# Side-chain substitutions in a nanobody against UPF0102 protein EKK30_03215

A surface that mixes hydrophobic side chains with arginines and exposed backbone poses a chemical problem: a binder must cover the oily parts without leaving polar groups cut off from water and unpaired. The nanobody here faces such a site on UPF0102 protein EKK30_03215, from Pseudomonadota. All structures and binding effects described are computed, and none has been measured.

Target sequence: MNSNVNDDFRQRLERRRRHRSGLTAETIVAAVYMMTGHRILGRRFKTPVGEIDLIAIRKKRVAFIEVKRRQTTEDAEDAITLTMRRRVRRAADLWLARNPQYQAHDVGFDLVFVLPWRFPIIMRDAL

Starting nanobody: EVQLVESGGGLVQAGGSLRLSCVASGIESNFPAVAWYRQPPGNERDWVATIDPPFPFYADSVKGRFTVSRDNAKNTLYLQMNSLEPEDTATYYCWDQRRQIWGQGTLVTVSS

The predicted pose of the binder on its target:
């Protein structure tokens, strides 16, 4: 009986840690994009069909950015899924419909890994 | 000012190998990652590989066949391409993510 309660408690603590780390990771990535000349257009854009962690622009390219926090590079490679690609792309279509001034811009789907004690790994157009 | 120049492209038979080079010149910079992209004829530019030394990352279509590497002392990025297929035909570009600049590209043609 006590093992079920302890497992549930551990799962709640683990979810809280991941949530905080995810918010911190998005802030780090936003700063890196700004340092490379991007302007942030949106954060945590959520829709019924998907969500986008960050949206940034540089020149005539809008980047729809997925941010993943991982412990190792092997974990990072396993995180790319067809479902994630579809959800980001669906949300981006909706965002562009609501922001017609960008519909003629180039569009990119970037994946960024945030690992401990390392500079973020920016993988342009990798989704 | 930094310039990126790709070289090593050419015509090769299916199953063959090529080694691409990308030379970065100008102001010295510290980059955690540099990448290769390719643009097949009539198609969009696709990501191929990224190196964040010592860790490489590859697109699924090239895993096991391509090897990305970097010589920081020479400011040179390499792409070793083995077991080439006609679908690998493209103009290959290197990408400097810090400066947000492309190289000029080098054409790779793989004949069946």
């Amino acid at each position: 009986m006590n093992s079920n309660v302890n497992d549930d408690f551990r799962q709640r603590l683990e979810r809280r840690r991941r949530h905080r780390s995810g918010l911190t990771a998005e802030t780090i990535v936003a700063a890196v994009y700004m340092m490379t000349g991007h302007r942030i257009l949106g954060r945590r854009f959520k829709t019924p069909v998907g969500e986008i962690d960050l949206i940034a622009i540089r020149k005539k390219r809008v980047a729809f950015i997925e941010v993943k926090r991982r412990q190792t590079t092997e974990d990072a490679e396993d995180a790319i899924t067809l479902t994630m690609r579809r959800r980001v792309r669906r949300a981006a279509d909706l965002w562009l419909a609501r922001n017609p001034q960008y519909q003629a811009h180039d569009v990119g789907f970037d994946l960024v890994f945030v690992l401990p004690w390392r500079f973020p790994i920016i993988m342009r157009d990798a989704l | 000012e930094v310039q990126l120049v790709e070289s090593g492209g050419g015509l090769v038979q299916a199953g063959g190998s090529l080694r691409l080079s990308c030379v970065a010149s100008g102001i010295e910079s510290n980059f955690p990652a540099v990448a290769w992209y390719r643009q097949p004829p009539g198609n969009e530019r696709d990501w191929v590989a990224t190196i964040d030394p010592p860790f490489p990352f590859y697109a699924d279509s090239v895993k096991g066949r391509f090897t990305v590497s970097r010589d920081n002392a020479k400011n040179t990025l390499y792409l070793q391409m083995n077991s080439l297929e006609p679908e690998d035909t493209a103009t290959y570009y290197c990408w400097d993510q810090r400066r947000q600049i492309w190289g000029q590209g080098t054409l790779v043609t793989v004949s069946s």

Residues are numbered sequentially along each chain, without an antibody numbering scheme. Every substitution is in the binder, and each variant is compared with the baseline, the best design up to that point.

Variant 1. In CDR2, p.Phe57Leu is predicted to be harmful. The original ring rests against target Thr73, Glu77, Ile121 and Met123, whereas the leucine version cannot be placed reliably on the target. Leucine is also hydrophobic, so the ring's size or flat shape may be what matters.

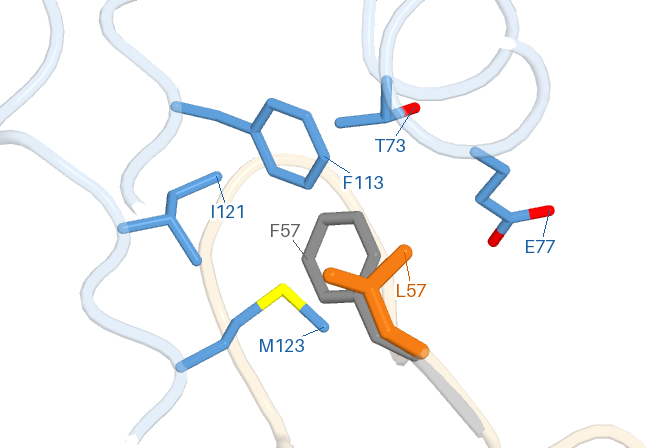
Close-up of p.Phe57Leu laid onto the earlier pose, with the old side chain gray, the new one orange, and target Thr73, Glu77, Phe113, Ile121 and Met123 blue. These views use one predicted model apiece and draw its polar contacts as dashes; the discussion ignores those that don't recur across predictions.

Variant 2. Together, p.Pro32Val in CDR1 and p.Arg98Leu in CDR3 are predicted to be helpful. Neither proline nor valine holds a steady target contact here, and leucine only grazes target Thr36, as arginine does. The contacts do not explain the gain, and neither substitution can be credited alone. Both enter the baseline.

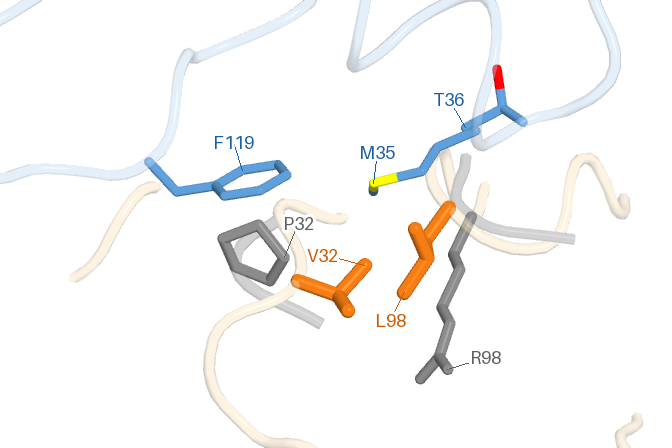
The pair p.Pro32Val and p.Arg98Leu, with target Met35, Thr36 and Phe119.

Variant 3. The substitution p.Phe57Arg is predicted to be very harmful. The baseline ring touches target Thr73, Glu77, Phe113, Ile121 and Met123. With arginine, the binder sits differently and the new residue hydrogen-bonds to the backbone of target Asp125. That bond is apparently a poor exchange for covering a largely nonpolar patch.

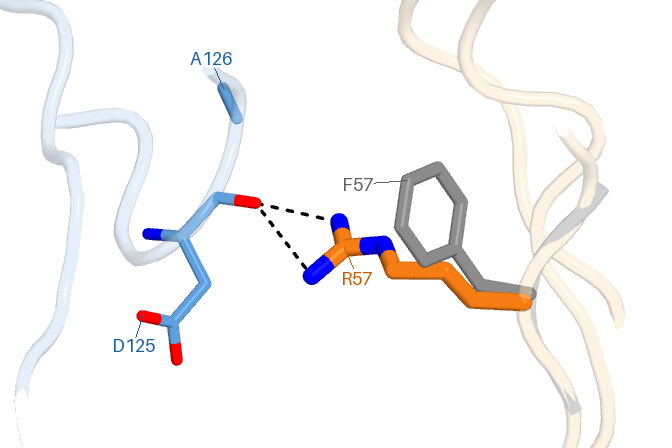
View of p.Phe57Arg with target Asp125 and Ala126, the old binder laid onto the new pose.

Variant 4. Repeated on the current baseline, p.Phe57Leu is predicted to be strongly harmful. The ring's packing around target Phe113, Ile121 and Met123 gives way to an uncertain binding arrangement. The substitutions at binder positions 32 and 98 evidently do not make the ring dispensable.

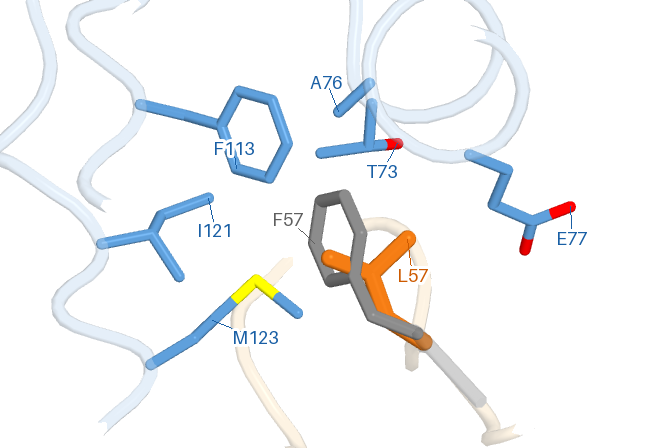
The substitution p.Phe57Leu among target Thr73, Ala76, Glu77, Phe113, Ile121 and Met123.

Variant 5. In CDR3, p.Trp95Tyr is predicted to be helpful. Both rings lie against target Arg124, a common pairing for aromatic residues. Elsewhere, the backbone of binder Asp52 gains a hydrogen bond to target Arg118, and binder Gln100 gains one to the backbone of target Thr36. Binder Gln97 loses its bond to the backbone of target Ile122. The smaller ring may let the surrounding interface settle more favorably, and Tyr95 joins the baseline.

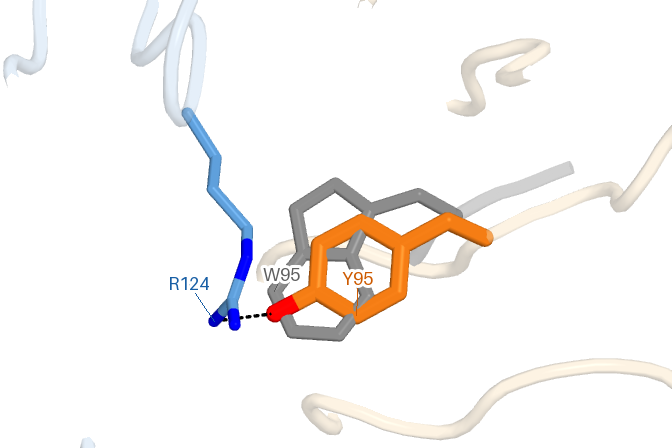
Close-up of p.Trp95Tyr beside target Arg124.

Variant 6. Combining p.Phe57Leu with p.Gln100Lys is predicted to be very harmful. In the baseline, binder Phe57 covers the hydrophobic patch, while Gln100 in CDR3 bonds to target Thr36 and leans on target Arg58. The variant has no dependable pose. Lysine could repel that arginine, but losing the ring is already damaging by itself, so lysine's share is unknown.

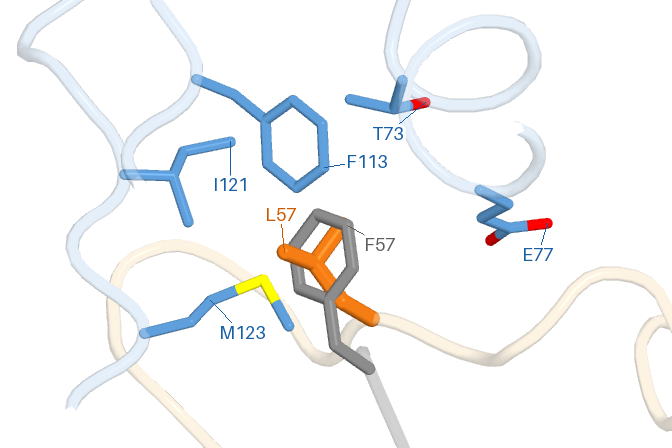
The p.Phe57Leu substitution with target Thr73, Glu77, Phe113, Ile121 and Met123.

Variant 7. For p.Phe55Thr in CDR2, the predicted effect is strongly harmful. Phenylalanine contacts target Thr73 and Arg118, while threonine keeps only the former and adds a hydrogen bond to it. Binder Phe57 gains contact with target Ala76, but binder Thr50 leaves target Met123 and binder Asp52 loses its backbone bond to target Arg118. A small polar residue here seems to cost more nearby than its own bond supplies.

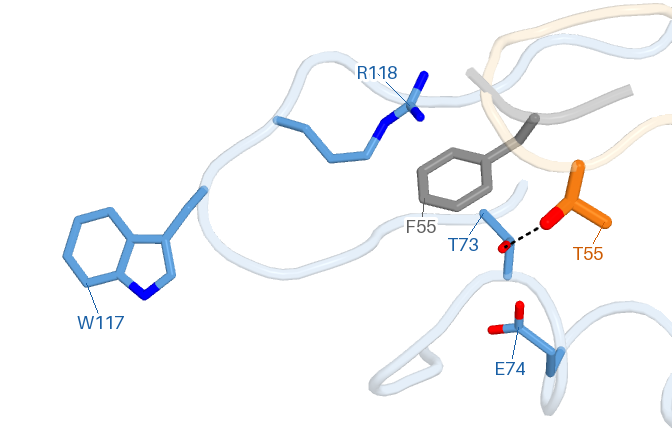
View of p.Phe55Thr with target Thr73, Glu74, Trp117 and Arg118.

Variant 8. The substitution p.Gln100Glu is predicted to be very harmful. Glutamate forms a salt bridge with target Arg58 in place of glutamine's packing there and its hydrogen bond to the target Thr36 backbone. An amide can donate a hydrogen bond, whereas a carboxylate cannot and is costlier to remove from water. Either difference could outweigh the new charge pair.

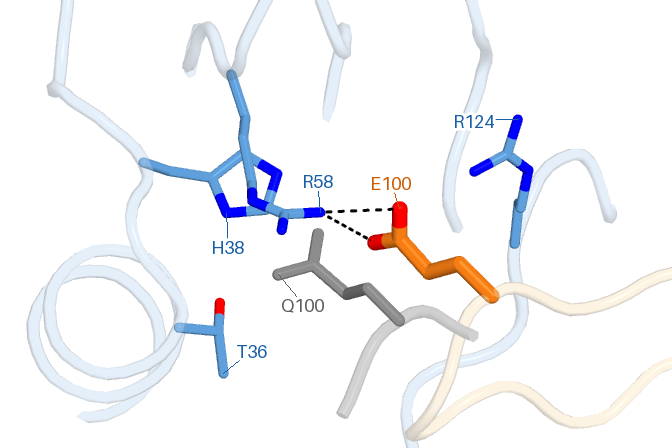
Close-up of p.Gln100Glu with target Thr36, His38, Arg58 and Arg124.

Variant 9. For p.Phe55Leu, the predicted effect is helpful. Leucine stays against target Thr73 but gives up the ring's contact with target Arg118, and binder Phe57 no longer touches target Thr73. These losses do not explain an improvement, although the comparison with threonine suggests that the position suits a medium-sized nonpolar side chain. Leu55 is carried forward.

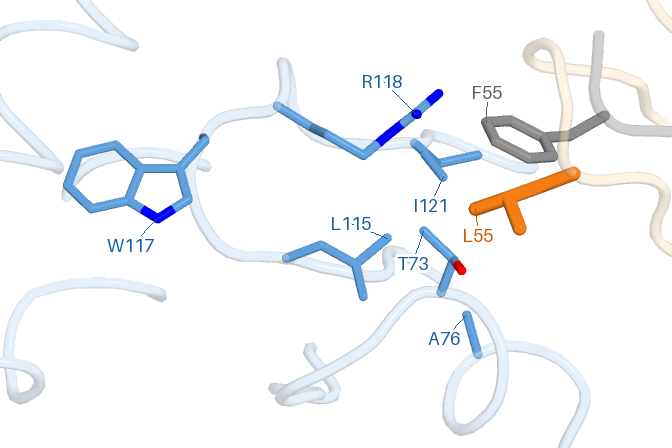
The substitution p.Phe55Leu among target Thr73, Ala76, Leu115, Trp117, Arg118 and Ile121.

Variant 10. The pair p.Leu55Gln and p.Phe57Ile is predicted to be severely harmful. Binder Leu55 ordinarily meets target Thr73, and binder Phe57 meets target Phe113, Ile121 and Met123. With one made polar and the other stripped of its ring, no convincing complex emerges. Weakened hydrophobic packing is a plausible cause, but the two effects cannot be separated.

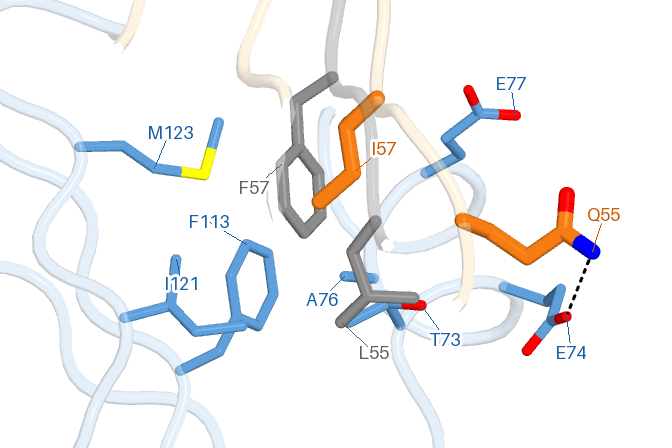
Both p.Leu55Gln and p.Phe57Ile, with target residues including Thr73, Phe113, Ile121 and Met123.

Variant 11. In CDR3, p.Tyr95Val is predicted to be very harmful. Tyrosine lies against target Arg124, while valine finds no lasting partner. Binder Tyr37 also stops packing against that arginine, and binder Gln100 loses its bond to target Thr36. Binder Gln97 moves from target Ile122 to Met123, and binder Leu98 gains contacts with target Thr36 and Phe119. This new packing apparently cannot make up for a side chain too short to support the arginine.

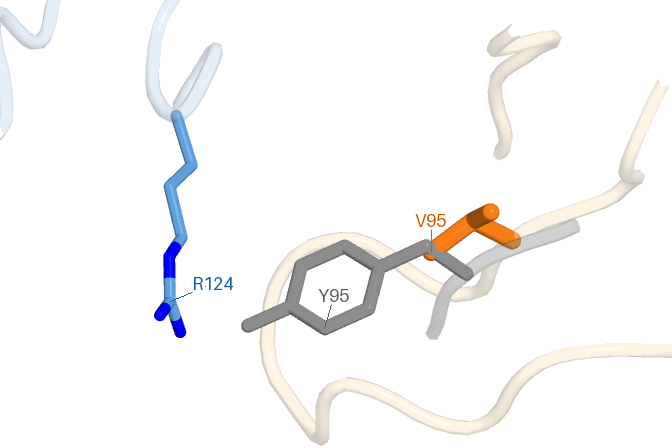
View of p.Tyr95Val with target Arg124.

Variant 12. The reversion p.Tyr95Trp is predicted to be harmful. Tryptophan still contacts target Arg124, but the bond from binder Gln100 to the target Thr36 backbone disappears. This mirrors variant 5 and supports the inference that tyrosine helps partly by allowing another residue to bond.

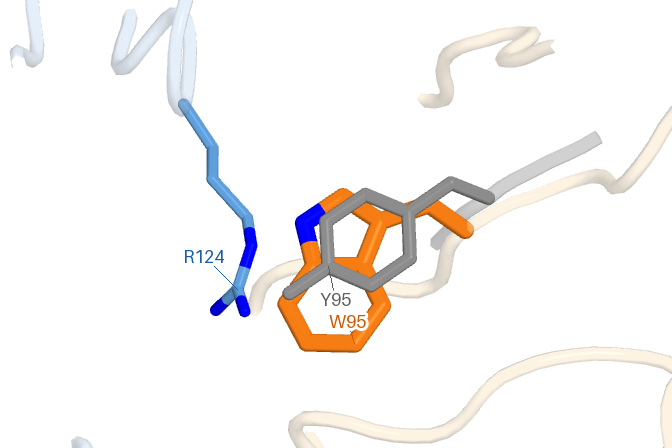
The substitution p.Tyr95Trp beside target Arg124.

Variant 13. For p.Gln97Ile in CDR3, the prediction is strongly harmful. Glutamine rests on target Ile122, whereas isoleucine engages target Phe113 and Met123 in a shifted pose. Binder Tyr37 loses its packing with target Arg124, and the backbones of binder Asp52 and Pro53 lose their bonds to target Arg118. An attractive local hydrophobic contact may thus pull the wider interface out of alignment.

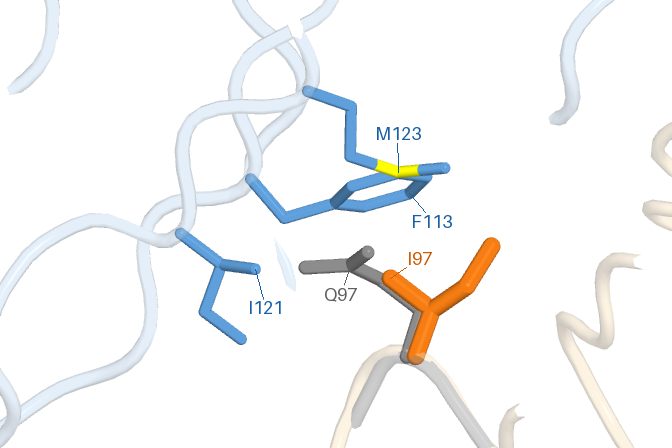
Close-up of p.Gln97Ile with target Phe113, Ile121 and Met123, the old binder laid onto the new pose.

Variant 14. The substitution p.Phe57Val is predicted to be very harmful. Without the ring against target Phe113, Ile121 and Met123, the binder's placement becomes uncertain. As with leucine, hydrophobic character alone seems insufficient to span this patch.

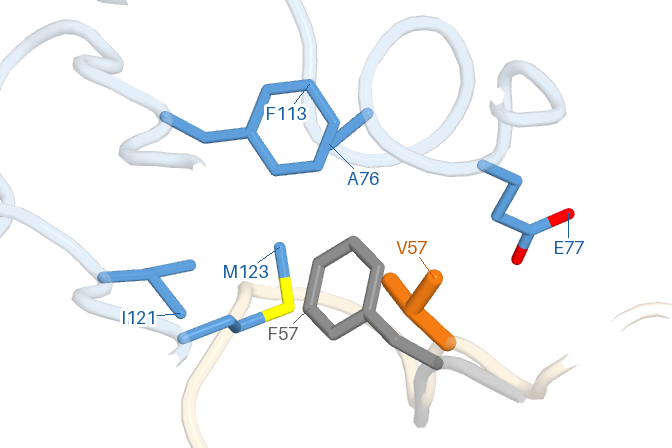
View of p.Phe57Val laid onto the earlier pose, with target Ala76, Glu77, Phe113, Ile121 and Met123.

Variant 15. In CDR3, p.Arg99Asn is predicted to be harmless, with no clear benefit. Neither residue touches the target consistently, which probably explains why removing the charge matters so little. The baseline keeps Arg99.

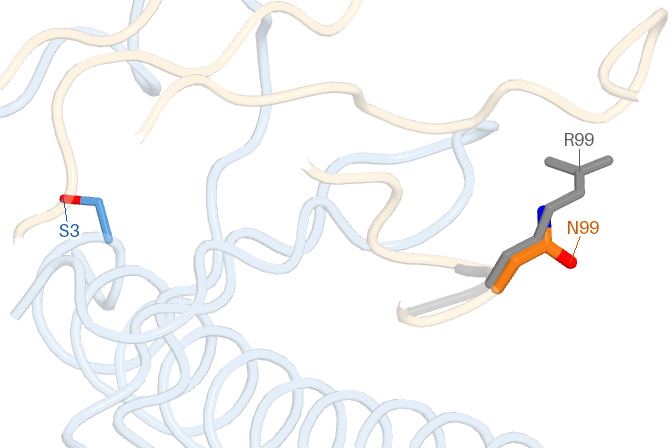
The substitution p.Arg99Asn with target Ser3.

Variant 16. Together, p.Asp52Tyr and p.Gln100Asp are predicted to be severely harmful. Binder Asp52 holds target Arg118 through a salt bridge and a backbone hydrogen bond, and also touches target Ile121. Binder Gln100 links to target Thr36 and Arg58. The variant yields no trustworthy pose. Tyrosine removes the pairing charge, and aspartate is shorter than glutamine and lacks its amide, so either or both could be responsible.

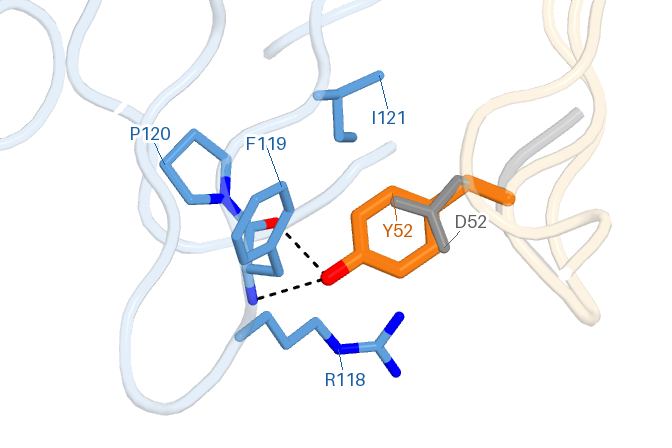
Close-up of p.Asp52Tyr with target Arg118, Phe119, Pro120 and Ile121.

Variant 17. For p.Tyr95Arg, the predicted effect is very harmful. A positive side chain replaces the ring lying against target Arg124, and the binder no longer has a well-defined position. Repulsion between the arginines may compound the loss of aromatic packing.

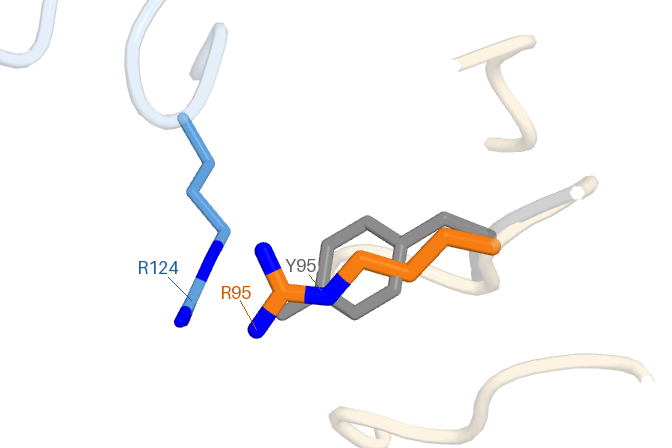
View of p.Tyr95Arg laid onto the earlier pose, beside target Arg124.

Variant 18. In CDR1, p.Ser29Leu is predicted to be harmful. Neither serine nor leucine makes a persistent contact with the target, so the interface contacts offer no explanation. A position away from the interface is not automatically free to change.

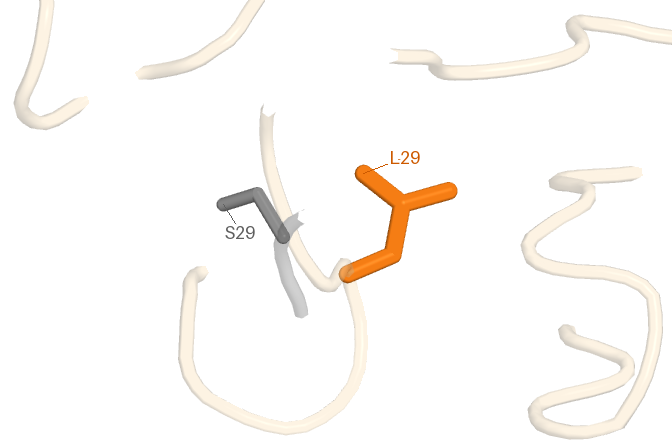
The substitution p.Ser29Leu, with the old binder laid onto the new pose and no target residue near enough to draw.

Variant 19. Combining p.Pro53Val with p.Tyr95Asp is predicted to be strongly harmful. In the baseline, the backbone of binder Pro53 bonds to target Arg118 and binder Tyr95 lies against target Arg124. No reliable complex is obtained for the variant, even though aspartate could in principle pair with arginine. A loosened CDR2, the missing ring or both may be at fault.

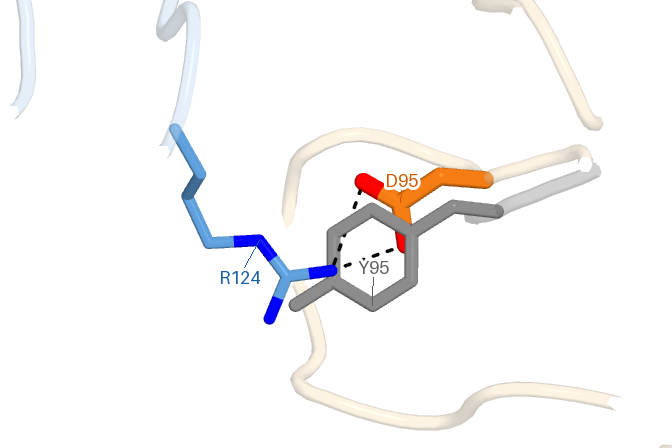
Close-up of p.Tyr95Asp with target Arg124.

The best design overall is variant 9, which carries p.Pro32Val, p.Phe55Leu, p.Trp95Tyr and p.Arg98Leu. It is predicted to be far better than the starting nanobody, and its interface is modelled with confidence.

Final nanobody: EVQLVESGGGLVQAGGSLRLSCVASGIESNFVAVAWYRQPPGNERDWVATIDPPLPFYADSVKGRFTVSRDNAKNTLYLQMNSLEPEDTATYYCYDQLRQIWGQGTLVTVSS

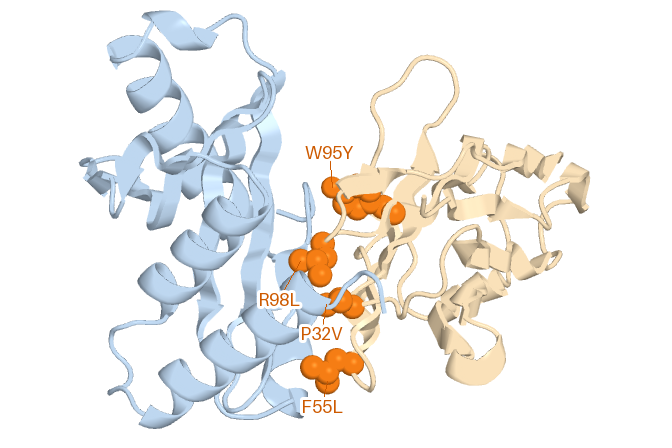
The whole final complex, with the target pale blue, the binder pale orange and the side chains that differ from the start shown as orange spheres.

For the target's hydrophobic patch, the predictions favor an aromatic ring at binder position 57, with phenylalanine covering target Phe113, Ile121 and Met123. Beside it, leucine is the preferred residue tried at position 55, against target Thr73. Binder Val32, Trp47 and Thr50 add packing with target Phe119, Ala126 and Met123, respectively, although their individual contributions are untested.

Each target arginine has a different kind of partner in the favored design. Target Arg118 takes a salt bridge from binder Asp52 and backbone bonds from binder Asp52 and Pro53. Target Arg124 is flanked by the rings of binder Tyr37, Tyr95 and Trp102, with tyrosine preferred to tryptophan at position 95. Target Arg58 is better served by neutral binder Gln100, which also bonds to the target Thr36 backbone, than by glutamate.

The predictions argue against aliphatic residues or arginine at binder position 57, threonine at 55, valine or arginine at 95, isoleucine in place of Gln97, and leucine at 29. They favor keeping the aromatic packing and the backbone hydrogen bonds at target Thr36 and Arg118 over adding a salt bridge or hydrophobic contact at their expense.